# Fitting a minibinder to a Bacteroidales acyl carrier protein

The target, an acyl carrier protein from Bacteroidales: MEFDEIKAIAFMRANSGIDTTAYDDDQLLNIIDIIWDFYEENGLLDIDADEEMDDEEDILDDLVAYATRMLKKDKQAKVDSLHIKPLIEAEIAYEQTLEPS

The starting design, a 93-residue helical minibinder: SAERELEELLAGIEDPKKLEAIPLIQKHAWLILRYEERKYGFVSEEFAEEVIRELTDKYAEFLRERDGIEFTEEEIERIIRAIVDFLLEWMSQ

Predicted starting complex, target first:
Amino acid sequence: MEFDEIKAIAFMRANSGIDTTAYDDDQLLNIIDIIWDFYEENGLLDIDADEEMDDEEDILDDLVAYATRMLKKDKQAKVDSLHIKPLIEAEIAYEQTLEPS
Amino acid sequence: SAERELEELLAGIEDPKKLEAIPLIQKHAWLILRYEERKYGFVSEEFAEEVIRELTDKYAEFLRERDGIEFTEEEIERIIRAIVDFLLEWMSQ
């Protein structure tokens, strides 16, 4: 099953637990892009990366901190800082639906 | 199918520590392949072969150092190739 940005945005709106009507699809897509940029910058996508696979909670905290910094720098983002973590968690939950069990 | 081939290969593994490593390798390969597919719209055969080669080198050393798990290079290459083939088939559904 491939990653579908339209489905990911719909999943985030339905499962983040916040009112997303203030955000258009481009604002949610920007969050998706930030998440995948984080994966790349932290070596999670590097074939030869030396990483520990059991640090999921630390990774989420680092990702939320990263996204907070990137969204504050982006004048078009205008995402409430209290919404960042639930939106990220919803996107990650979408990704988990795509994984083979 | 690639899924059945992977299942048959894993069924032949008797060492439970080897079996415990498989989900970790699969998660790592999944992220690499998913990102490539998201970025370019497809995963080339050349890229898939590079993933297999690089992960084989990485995990033969990593698992030995961490838990004393001794995959031969041929054994781990076969497993990783089966994993990558399975993931590419999964992504195409």

The site is strongly acidic, with hydrophobic side chains among the charges. It spans the target's N-terminus, a helical face around W36, the loop from L44 to E52, and the C-terminal stretch around P100. The binder's second helix lies across it, flanked by the third and fourth.

Every structure and outcome here is a prediction, with no measured affinity behind it. Substitutions are always in the binder, and each mutant is built on and compared with the best design so far.

## The W36 face and the target's N-terminus

What does L31->I + Y35->L + V51->I do? L31 grazes the target's W36, L44 and L45; Y35 rests on its W36 and L45 and hydrogen-bonds to E40; V51 meets its I47. The modelled interface deteriorates. No reliable pose emerges, so the responsible substitution is unclear.

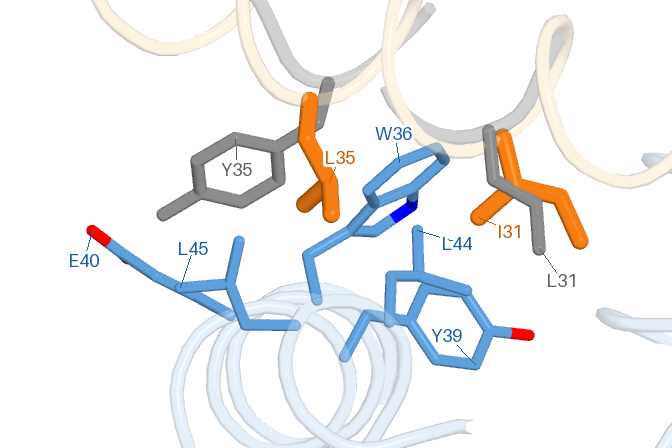
Y35->L and L31->I near the target's W36, E40 and L45, with old side chains gray, new ones orange and target residues blue. The close-ups each come from a single predicted structure, whose polar contacts are dashed; the text goes by what most predictions agree on, which may be fewer bonds.

How about E37->Q + V51->F? E37 sits near the like charge of the target's E2, and V51 lies against its I47. The modelled interface improves greatly, and both substitutions carry forward. Q37 packs against the target's E2 and hydrogen-bonds to its F3 backbone, while F51 stays on I47. Relieved repulsion and a larger hydrophobic side chain could both contribute.

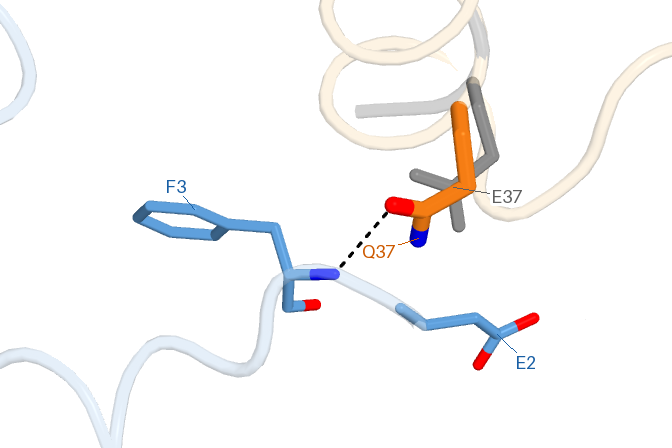
E37->Q beside the target's E2 and F3.

What follows from W30->F + R38->Y + F86->M? W30 covers the target's L98, E99 and P100, and F86 also meets P100. R38 lies on the target's F3 and W36 and forms salt bridges with E5 and D33. This mutant's modelled interface deteriorates. F30 keeps the same partners, but M86 leaves P100 and Y38 replaces the salt bridges with hydrogen bonds. Losing a positive charge here may be part of the cost.

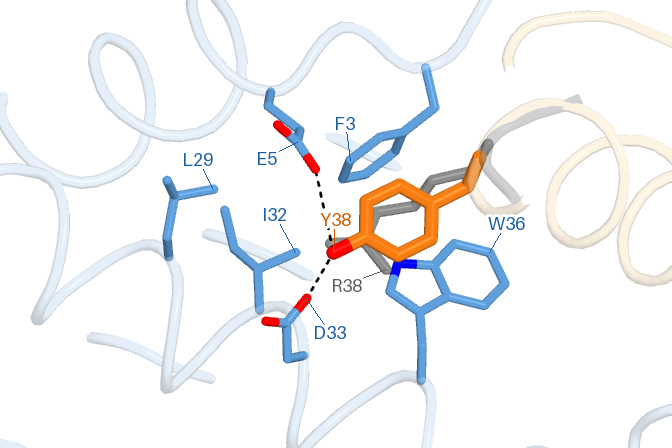
R38->Y among the target's F3, E5, D33 and W36.

And Q26->R + R34->V + Y35->H? Q26 brushes the target's P100. R34 now touches the target's F3, W36 and L98 and pairs with E95, while Y35 contacts its W36, L45 and E40. The modelled interface improves, making this the best design so far. R26 only grazes the target's S101, V34 keeps F3 and W36, and H35 keeps W36 and L45. The E95 and E40 bonds go, but the binder's K58 and Y59 engage the target's E51. Smaller side chains may let the helix settle better, though no substitution is isolated.

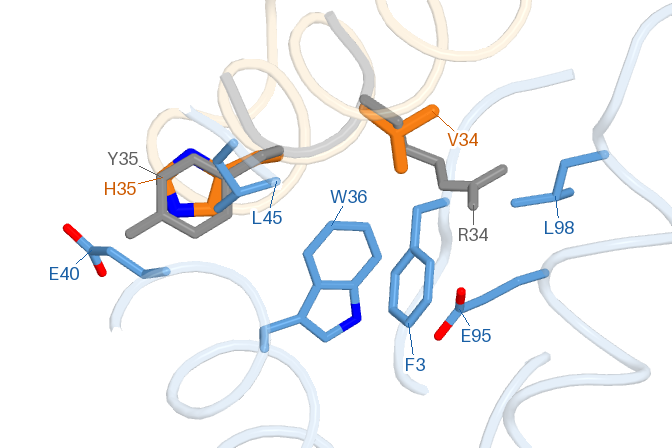
R34->V and Y35->H near the target's F3, W36, E40, L45 and E95.

What does Q37->V do alone? Q37 lies against the target's E2 and F3 and hydrogen-bonds to the F3 backbone. The modelled interface deteriorates sharply. V37 scarcely reaches E2, and the binder's K58 and Y59 lose their bonds to the target's E51. Valine cannot make a side-chain hydrogen bond, which suggests that glutamine's neutral amide is an anchor.

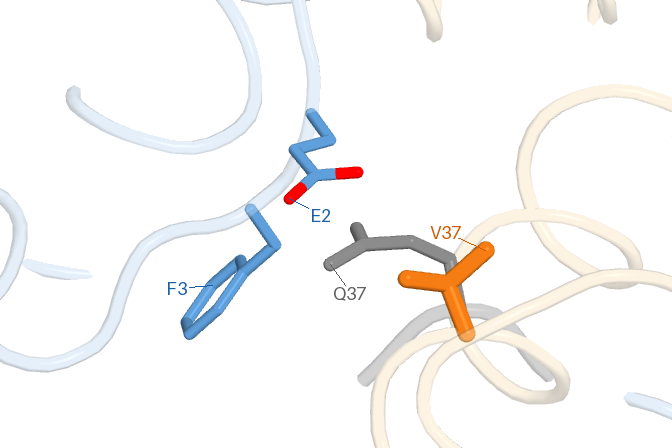
Q37->V beside the target's E2 and F3.

## Around the rim

Does E3->N matter? The binder's E3, in its first helix, has no lasting contact with the target. The modelled interface is essentially unchanged, and E3 stays. N3 makes no lasting contact either, which probably explains the indifference.

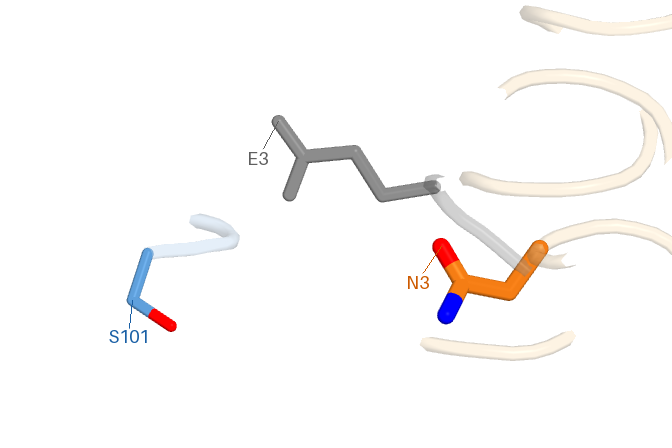
E3->N with the target's S101.

What happens with L24->P? L24, early in the second helix, only brushes the target's E51. Here the modelled interface improves, and the proline is kept. P24 also just brushes E51, and the binder's K58 loses its salt bridge and backbone bonds to that loop, so contacts don't explain the gain. Proline may favor a useful local backbone shape.

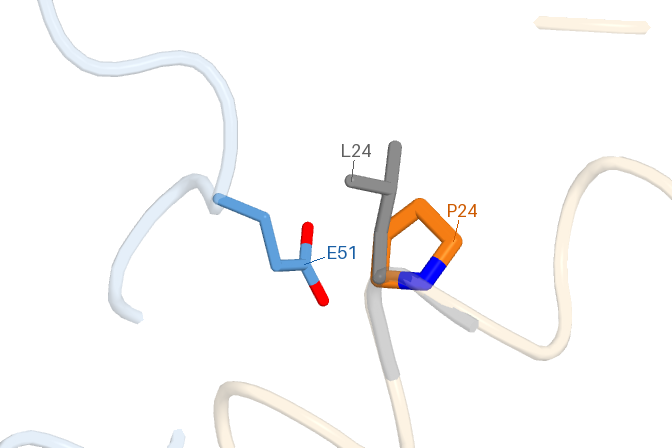
L24->P near the target's E51.

What about the reversal R26->Q? R26 lightly touches the target's P100 and S101. The modelled interface holds about level, so R26 remains. Q26 still grazes P100, hinting that arginine contributed little when it arrived with V34 and H35.

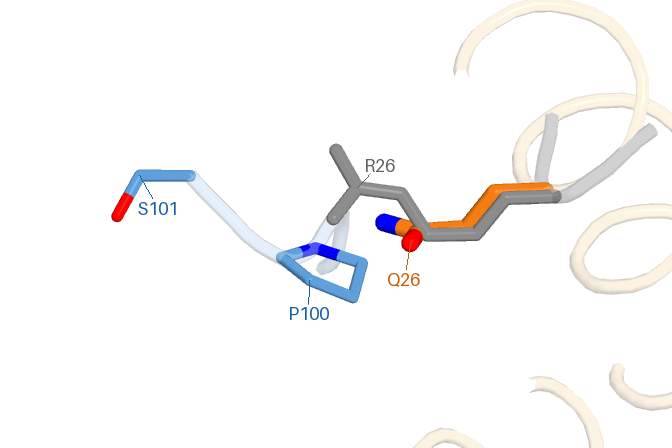
R26->Q near the target's P100 and S101.

How does F62->L fare? F62, in the third helix, skims the target's D50 and E51. A large deterioration of the modelled interface follows. L62 actually packs against D50, but the binder's K58, L87 and M91 lose contacts with the target's D48, P100 and E2, respectively. Such scattered losses suggest that the ring helps position the binder's helices.

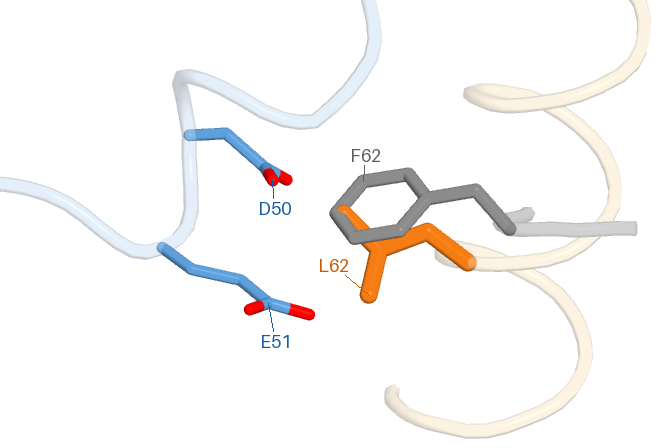
F62->L beside the target's D50 and E51.

## The hydrophobic patches and their neighbors

What comes of P24->V + W30->Y? P24 grazes the target's E51, and W30 spreads over its L98, E99 and P100. The modelled interface deteriorates badly. V24 loses touch, while Y30 keeps all three partners and adds hydrogen bonds to the target's backbone. Those bonds may not make up for a smaller ring, or losing proline may be the problem.

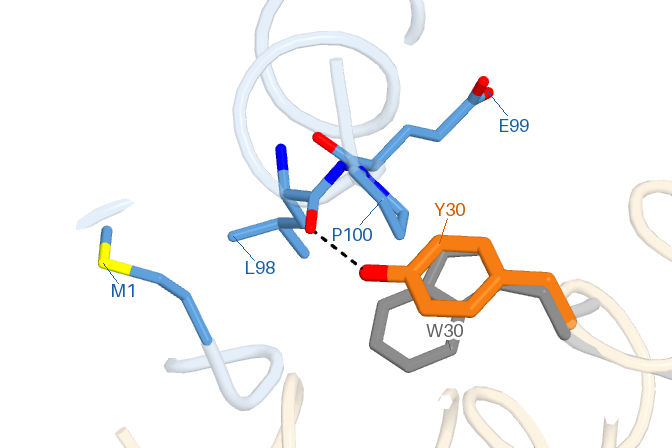
W30->Y against the target's L98, E99 and P100.

What is the effect of L31->V + L87->I? L31 now nestles among the target's W36, Y39, L44 and L45, and L87 rests on its P100. The modelled interface deteriorates. V31 reaches only W36 and L45, and I87 slips off P100. Side chains that branch close to the backbone probably fit these spots less well than leucine.

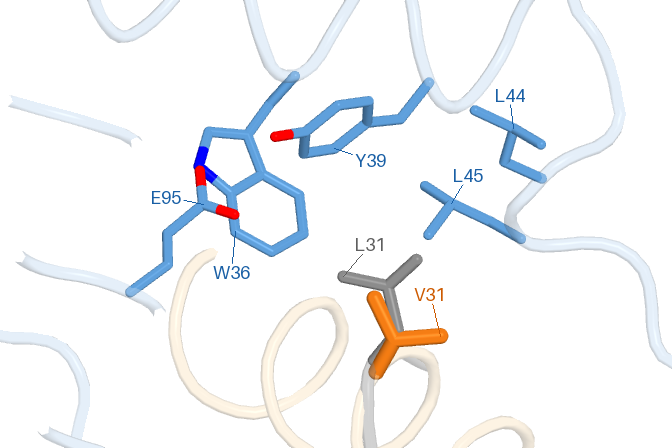
L31->V among the target's W36, Y39, L44 and L45.

Where does P24->F + K27->R + F51->A lead? P24 and K27 lightly touch the target's E51 and E56, respectively, and F51 sits on its I47. The result is a steep deterioration of the modelled interface. R27 gains a salt bridge to the target's E99, but neither F24 nor A51 holds a contact, and the binder's W30 and L31 lose some packing. Less cover for I47 is one plausible cause.

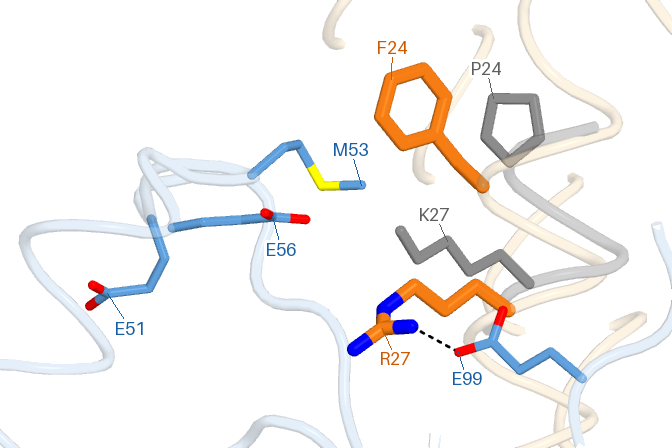
K27->R and P24->F with the target's E51, E56 and E99.

What does R38->H + Y59->R bring? R38 pairs with the target's E5 and D33 while lying on F3 and W36; Y59 now only skims its A49 and E51. The modelled interface deteriorates severely, leaving no dependable pose. Histidine, mostly neutral like the earlier tyrosine, is unlikely to replace the salt bridges, although R59 may share the blame.

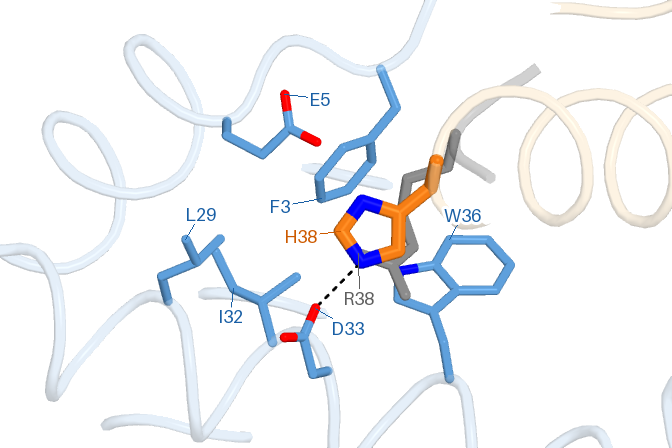
R38->H near the target's F3, E5, D33 and W36.

## The I47 loop and the C-terminal patch

How does H28->Q + A60->V + L88->P turn out? H28 hydrogen-bonds to the backbone of the target's D46 and contacts its I47, A49 and E51; A60 and L88 have no lasting target contact. The modelled interface deteriorates markedly. Q28 bonds to the target's L44 and D46 backbone but loses the packing, V60 remains uninvolved, and P88 meets the target's M1. The missing ring may matter, and proline could distort the fourth helix.

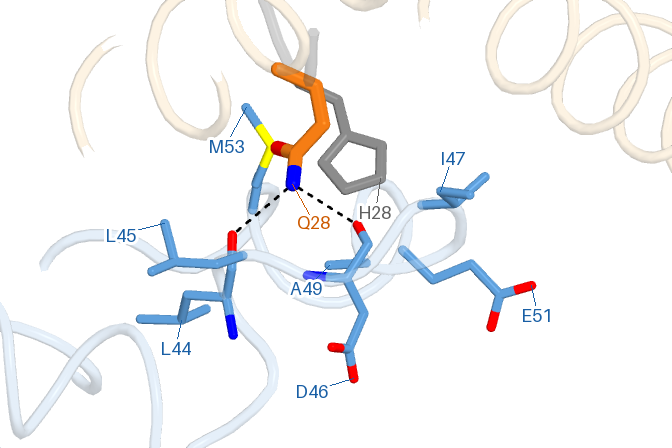
H28->Q beside the target's L44, D46, I47, A49 and E51.

What does W30->R do by itself? W30 lies across the target's L98, E99 and P100. The modelled interface deteriorates drastically, with no trustworthy pose. Despite the nearby acid, this patch seems to need a broad ring more than a positive charge.

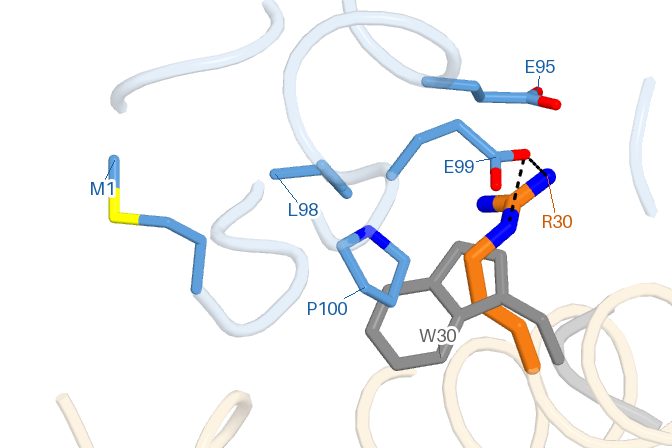
W30->R near the target's L98, E99 and P100.

What about H28->N + E54->F + L87->V? H28 holds the target's loop around D46, E54 leans on its I47, and L87 meets its P100. Again the modelled interface deteriorates heavily. Without a reliable pose, reduced packing by N28 or V87 and crowding by F54 are only possibilities.

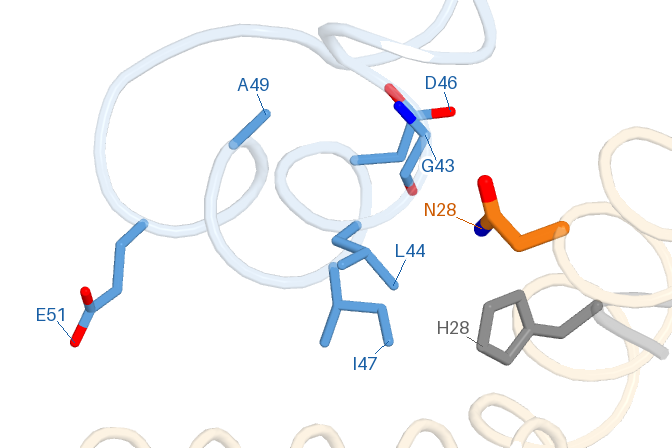
H28->N near the target's D46, I47, A49 and E51.

And H28->M + E54->W + Y59->K? H28 bonds to the target's D46 backbone, E54 touches its I47, and Y59 grazes its A49 and E51. The deterioration of the modelled interface is large, and no credible pose results. Methionine cannot reproduce histidine's hydrogen bond, but W54 or K59 could also be responsible.

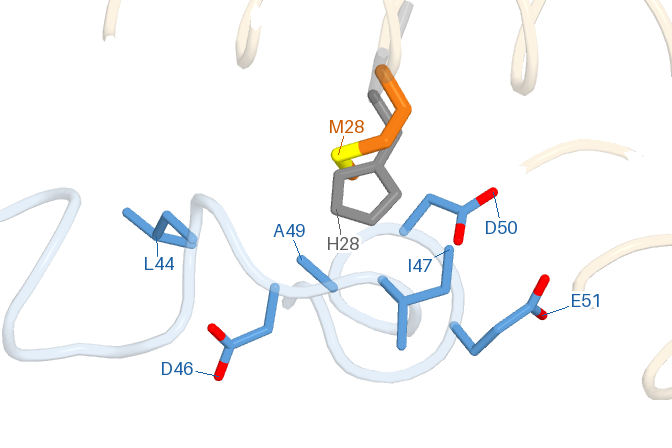
H28->M near the target's D46, I47, A49 and E51.

## What this target wants

The best design overall carries L24->P + Q26->R + R34->V + Y35->H + E37->Q + V51->F, and its modelled interface is confidently predicted and greatly improved over the start.

Its sequence: SAERELEELLAGIEDPKKLEAIPPIRKHAWLILVHEQRKYGFVSEEFAEEFIRELTDKYAEFLRERDGIEFTEEEIERIIRAIVDFLLEWMSQ

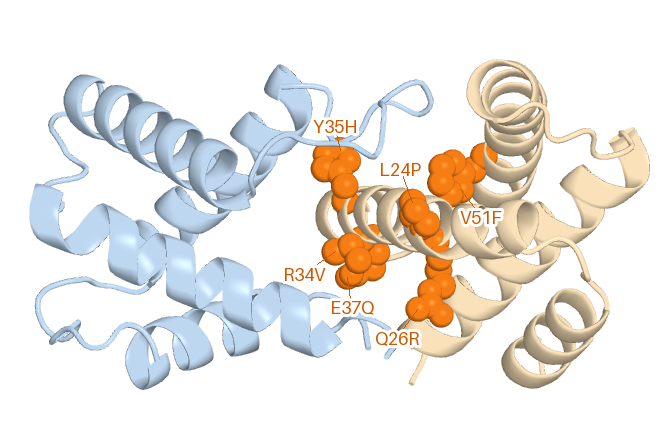
The final complex, with the target pale blue, the binder pale orange and side chains that differ from the start as orange spheres.

The predictions favor hydrophobic packing on three patches of this acidic target. The binder's L31, V34 and H35 cover the W36 face, with leucine's reach apparently useful at 31 and compact side chains fitting at 34 and 35. Its I32 and aromatic F51 meet the target's I47. Its W30, F86, L87 and W90 surround the target's P100, with tryptophan preferred at 30.

They also favor precisely placed polar groups on the binder: a neutral amide at 37 for the target's F3 backbone, arginine at 38 for its E5 and D33, and histidine at 28 for its D46 backbone, though the evidence at 28 and 38 comes only from combined substitutions. Proline at 24 and phenylalanine at 62 help despite little direct contact, while positions 3 and 26 tolerate the changes tried.

The predictions argue against shrinking the packing residues at 31, 51 and 87, against valine or probably an acid at 37, and against trading W30 for a positive charge simply because the target is negative.